Client: Which surface of the target, a glutaredoxin domain-containing protein from Sphaerotilaceae, does the binder cover?

Consultant: One face of a helix, the loop leading into it, and neighbouring loops beside a strand. The structures and binding effects discussed here are computed, and none is an experimental measurement.

Client: The target sequence is: MPSALTAAQRRELALFVAVVLTATLAWEGWGLWRTSQQDQALRAVVQPGDLRLISSVTCPFCTQARLRLREAQVPFSECFIERDAACAAEFQAHGAPGTPLVLVRGQAQLGFRAERVVQALQARRQAAERGR

The starting design, a 91-residue minibinder, is: MSRGERILERMKERVDEMYEENPNPEVVAELAAKIMLKELEEEEFEAFIRAMFFSSYEGREEYRRLKSREEIRRIMEPHLTLIFLDHLLSR

Structure prediction before any mutation:
Amino acid sequence: MPSALTAAQRRELALFVAVVLTATLAWEGWGLWRTSQQDQALRAVVQPGDLRLISSVTCPFCTQARLRLREAQVPFSECFIERDAACAAEFQAHGAPGTPLVLVRGQAQLGFRAERVVQALQARRQAAERGR
Amino acid sequence: MSRGERILERMKERVDEMYEENPNPEVVAELAAKIMLKELEEEEFEAFIRAMFFSSYEGREEYRRLKSREEIRRIMEPHLTLIFLDHLLSR
């Protein structure tokens, strides 16, 4: 009398589930490692004065960037367009594209992405080395 | 100050009260975000979401994809949790 699953089928299903769980955990571990490598790259390349955030007090992506940069111990400055008239003026001078507006040695990026910040600072270093 | 900013400030005051009763910032931030998003009346919800999403570049993209109040609330909970956590750790 066939049941829903035989003993051999249960062993095959158990092995399949174990493989899926292992692969899922390995994938999540890889993601955490990659994020840690991005944060290390930021710390290695970012110098005091390089990174400035023009932020809004209600912007959750500004908060996310701030907490990430603090946790990674990356130097940055930040101003809030609702609290600082000079900050608001600077934001308007860039066309008020939305927050956070990330200034990497004065060059604007829309939104915070660790890899874009690293690439911009590395490109400047390489250009300076070639033009020496 | 915008209506959404005033809503956020009232929320932060209430978060401070919750923290005094249970000084665990991660627990308070997460619980407050879940509770306070459910409590908002329809008009306040709209004003608050506008303040949170339309001021940010990434938020405007997320808002275009979301259709229901429940979907918006679900996406907003982790964002609001982070805002409350930052508030409590910066006190």

Each variant is compared with the parent, the best design so far. What happens with A51I, E58Q and E62D in the binder?

Consultant: The variant underperforms badly in silico. In the parent, A51 in helix 3 rests against target T58 and hydrogen-bonds to it through the backbone, while E58 and, faintly, E62 in helix 4 touch target F61. The variant has no reliable pose. Isoleucine may crowd T58, but the three effects cannot be separated.

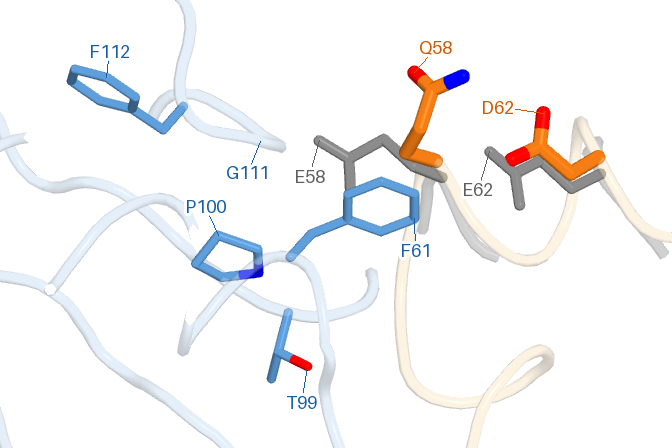
E58Q and E62D near target F61, T99 and P100, with old side chains gray, new ones orange and target residues blue. Dashes in these pictures mark polar contacts in a single prediction; the text follows the consensus of the predictions, so the two can differ.

Client: And S56N with E58Y?

Consultant: This pair is predicted to bind more weakly. Binder S56, in a loop, and E58 both lie against target F61 in the parent. Larger side chains might not fit around that ring, though the variant's placement is too uncertain to tell.

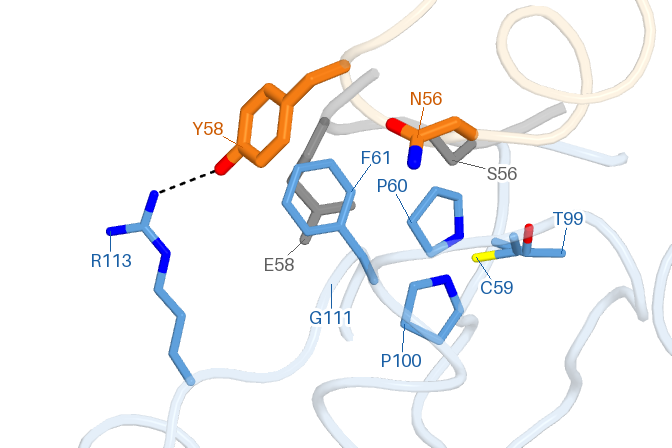
S56N and E58Y near target C59, P60 and F61.

Client: How about E5D, A51I and E62R?

Consultant: Predicted binding is much weaker. Binder E5 in helix 1 normally touches target E82, despite their like charges, and no dependable arrangement emerges for the variant. A51I has now appeared in two large setbacks, making bulk beside target T58 a suspect, although it is never tested alone.

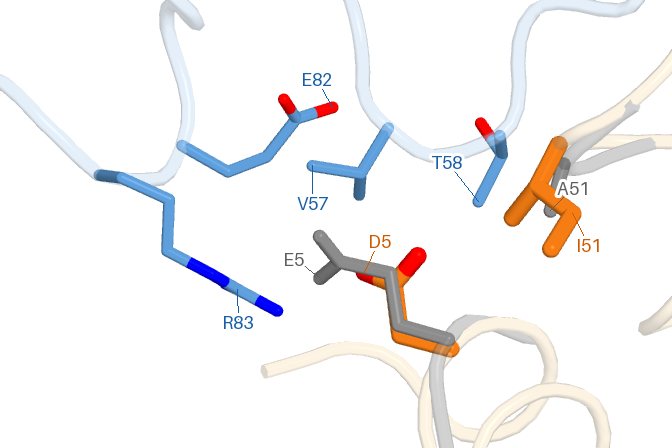
E5D and A51I overlaid on the parent's pose, near target T58, E82 and R83.

Client: What does I83M do?

Consultant: It outperforms the parent in silico and is carried forward. Binder I83, in helix 5, packs against target P60 and T63. Methionine keeps those contacts and also reaches target T58. Its longer, unbranched side chain probably follows this surface better while remaining hydrophobic.

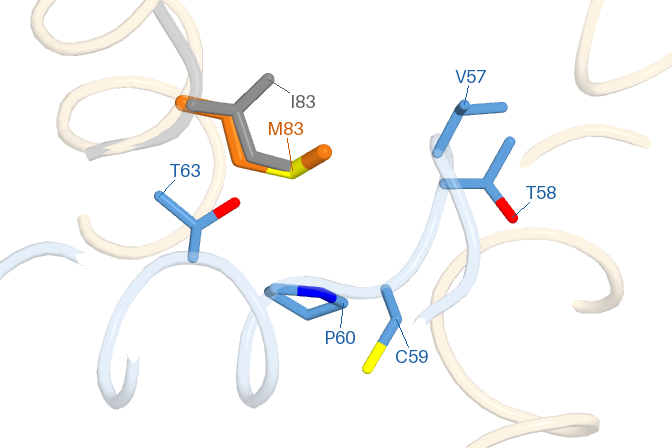
I83M beside target T58, P60 and T63.

Client: What about D86P?

Consultant: The variant is expected to bind far more weakly. The parent's D86, also in helix 5, lies against target T63 and L67 and forms a salt bridge with target R66. No credible pose remains with proline, which removes the charge and lacks the backbone NH that a helix uses for hydrogen bonding. Either could be responsible.

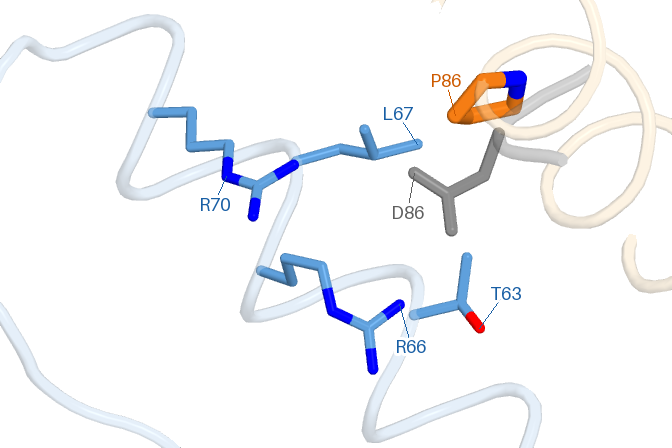
D86P overlaid on the parent's pose, near target T63, R66, L67 and R70.

Client: How do I49V, I72V and I75K fare?

Consultant: Together they are predicted to bind more tightly, and all three join the parent. Binder position 49 in helix 3 and positions 72 and 75 in helix 5 have no lasting contact with the target, before or after. Binder M52 even loses its contact with target T58, so the contacts do not explain the gain.

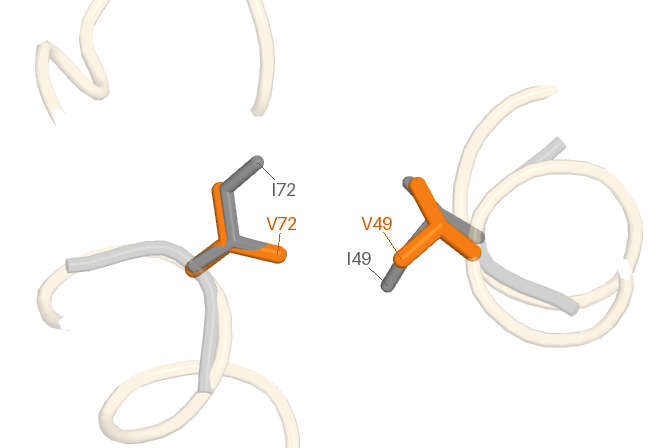
I49V and I72V, with no target residue close enough to draw.

Client: And R50E?

Consultant: Predicted binding is essentially unchanged, so the parent stays. Neither arginine nor glutamate at this helix 3 position engages the target steadily, which may be why reversing the charge is tolerated. Binder S56 gains a contact with target C59, to no evident benefit.

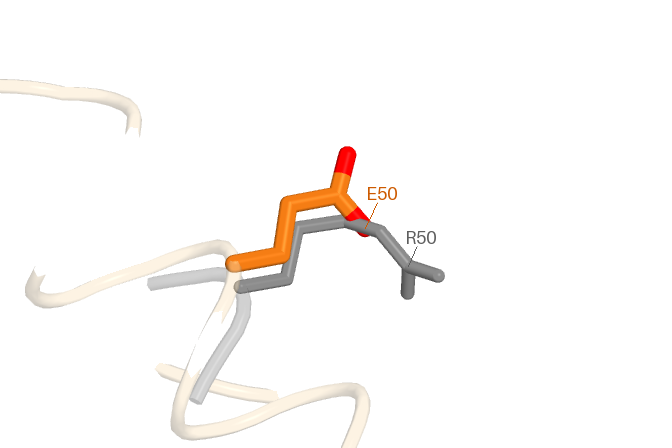
R50E, with no target residue close enough to draw.

Client: What comes of S55V, S56R and D86E?

Consultant: They underperform by a wide margin in silico. Binder S55, in helix 3, hydrogen-bonds backbone to backbone with target T99, whereas valine loses that bond and leans on the target's S56. At binder position 56, arginine presses on target F61 and T99, which serine only grazes. Binder E86 keeps the parent's salt bridges to target R66 and R70, but elsewhere binder E5, A51 and E58 lose packing contacts. This suggests a shifted binder, for which the retained salt bridges cannot compensate.

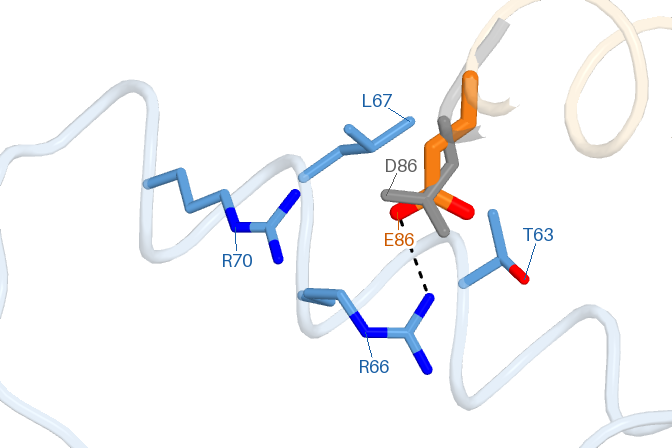
D86E beside target T63, R66, L67 and R70.

Client: What is the effect of L82F?

Consultant: The prediction is for much weaker binding. Binder L82 in helix 5 fits against target Q64 and L67, and with phenylalanine the complex has no well-defined pose. Both residues are hydrophobic, so the likely problem is shape: a broad, rigid ring may not fit where leucine does.

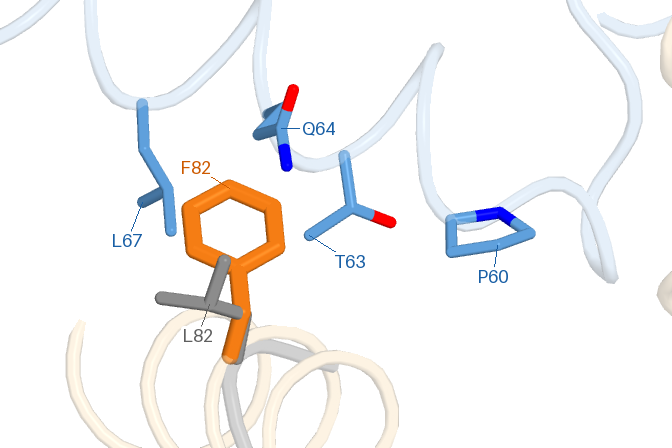
L82F overlaid on the parent's pose, near target T63, Q64 and L67.

Client: And I7V with F48L?

Consultant: This variant outperforms the parent in silico, and both substitutions are kept. Neither position, in helices 1 and 3 respectively, holds a contact with the target before or after. However, binder S56 now packs on target C59, and binder L82 on target T63. Smaller side chains might let the helices settle differently. Since the C59 contact also appears with R50E, it is unlikely to explain the gain by itself.

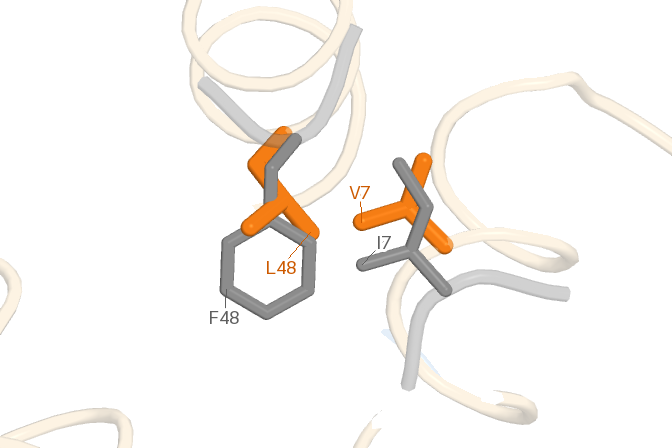
I7V and F48L, with no target residue close enough to draw.

Client: How does L8S with D86M compare?

Consultant: Modelled binding is far weaker. In the parent, L8 in helix 1 covers target T58, and D86 pairs with target R66 and R70. The variant cannot be placed with any certainty. Serine offers less hydrophobic surface and methionine has no charge, so either could undermine the interface.

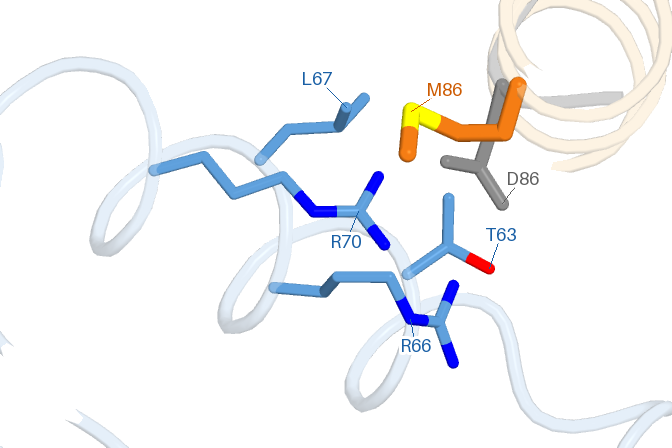
D86M overlaid on the parent's pose, near target T63, R66, L67 and R70.

Client: What about S55H, E58R and M83K?

Consultant: These underperform heavily in silico, and no trustworthy pose results. They alter the binder residues that meet target T99, target F61 and the T58, P60 and T63 patch, respectively. Lysine is about as long as methionine, but burying its charge against that patch would probably be costly. The other two substitutions may contribute as well.

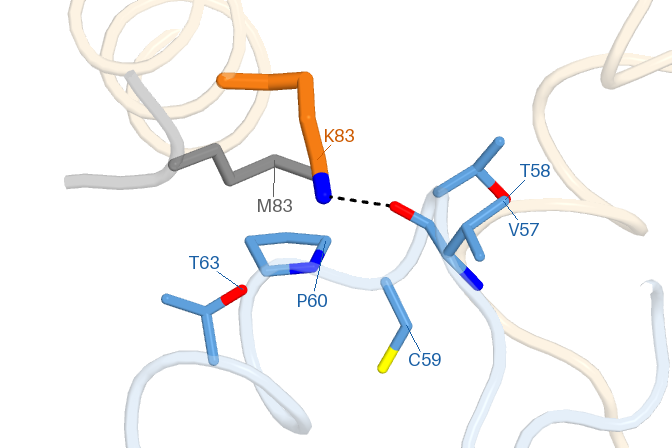
M83K near target T58, P60 and T63.

Client: And V7F, Y57S and M83A?

Consultant: The combination is predicted to bind much more weakly. Binder Y57 in helix 4 packs on target G98 and L110 and shares a backbone hydrogen bond with target T99, while serine merely brushes L110. Alanine at binder position 83 gives up target T58 and P60 and hardly reaches T63. Binder F7 stays clear of the target, and binder R60 loses its hydrogen bond to the backbone of target P97. Shrinking two interface side chains plausibly leaves too little packing.

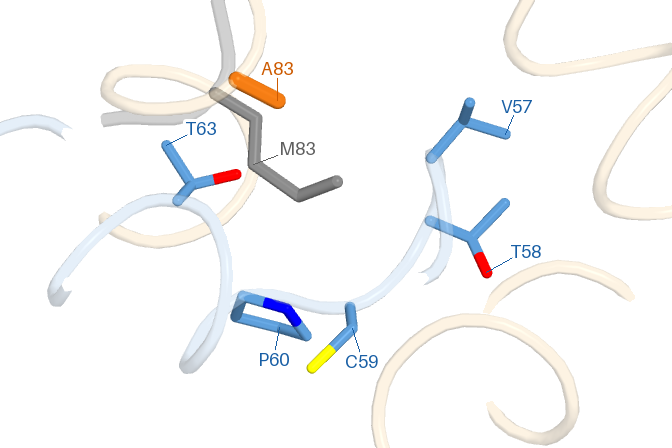
M83A near target T58, P60 and T63.

Client: What happens with E5L, L82I and D86K?

Consultant: They fall far below the parent in silico. There, binder E5 lies against target V57, T58 and E82, and binder L82 against target T63, Q64 and L67. The variant's position is unresolved. Lysine in place of binder D86 would face target R66 and R70, making repulsion a reasonable guess, though the other substitutions cannot be cleared.

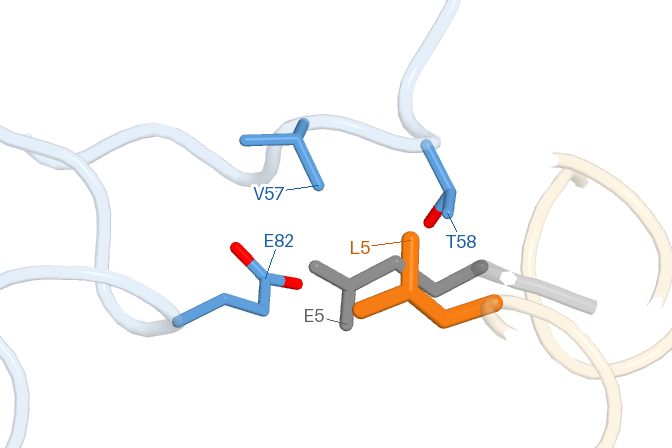
E5L near target V57, T58 and E82.

Client: How about E5H, G59M and E62G?

Consultant: Weaker binding is predicted. Binder H5 keeps the glutamate's packing on target V57, T58 and E82 without the like-charge pairing. In helix 4, M59 packs on target F61, which glycine scarcely touches, while G62 loses a faint contact with that ring. Elsewhere, the backbone bond between binder Y57 and target T99 disappears, as do the contacts of binder S56 with target C59 and binder L82 with target T63. Those losses may outweigh the local gains.

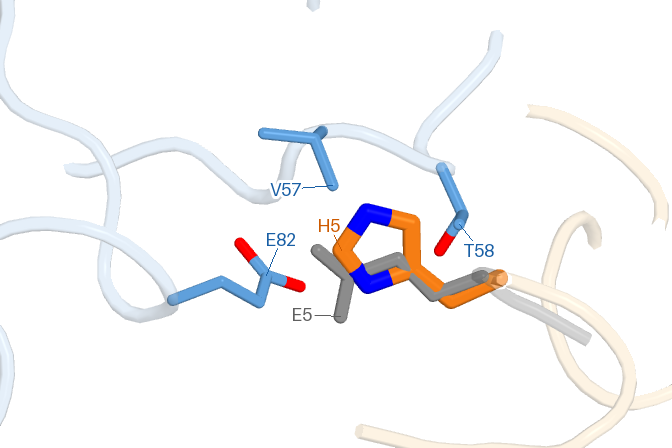
E5H beside target V57, T58 and E82.

Client: And M83G?

Consultant: It underperforms sharply in silico. Glycine removes the side chain covering target T58, P60 and T63, and no convincing pose survives. Because the substitution comes alone, it shows that binder position 83 matters in the predictions, probably through packing, although glycine can also destabilize a helix.

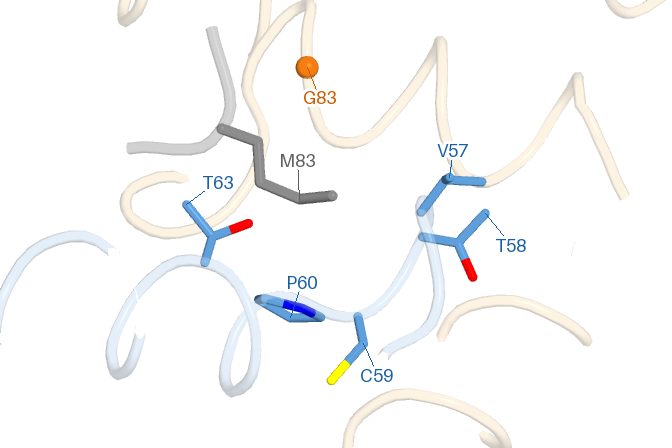
M83G overlaid on the parent's pose, near target T58, P60 and T63.

Client: Which design is best overall?

Consultant: The one carrying I7V, F48L, I49V, I72V, I75K and I83M. It is predicted to bind much more tightly than the starting design, with a confidently modelled interface.

Its sequence is: MSRGERVLERMKERVDEMYEENPNPEVVAELAAKIMLKELEEEEFEALVRAMFFSSYEGREEYRRLKSREEVRRKMEPHLTLMFLDHLLSR

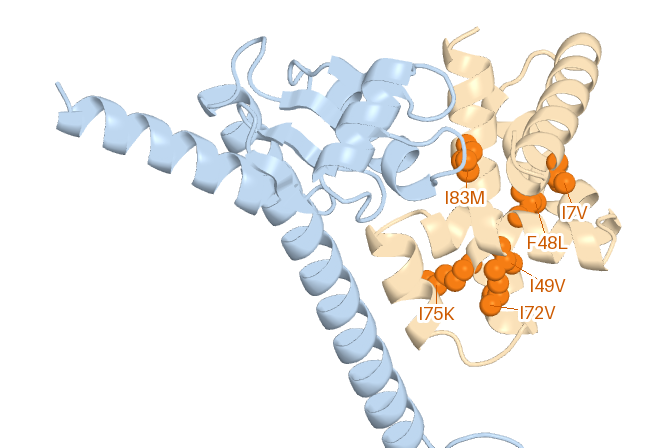
The final complex, with the target pale blue, the binder pale orange and side chains that differ from the start shown as orange spheres.

Client: So what does this target want from a binder?

Consultant: The predictions favor a long, flexible hydrophobic side chain at binder position 83, with methionine spanning target T58, P60 and T63. Beside it, they favor leucine at 82 against target Q64 and L67, and aspartate at 86 facing target R66 and R70. Single substitutions support these three choices, though proline is an imperfect test of charge.

Evidence elsewhere comes from combined substitutions and is less certain. It favors keeping binder L8 and a small A51 against target T58, S55 and Y57 bonded to the backbone of target T99, the tyrosine ring on target L110, and E58 against target F61. Slightly smaller hydrophobic residues away from the interface accompany predicted gains, but none earns individual credit.

The predictions argue against glycine at binder position 83, phenylalanine at 82 and proline at 86. More tentatively, avoid alanine or lysine at 83, a neutral or positive residue at 86, and extra bulk at 51, 55 or 56.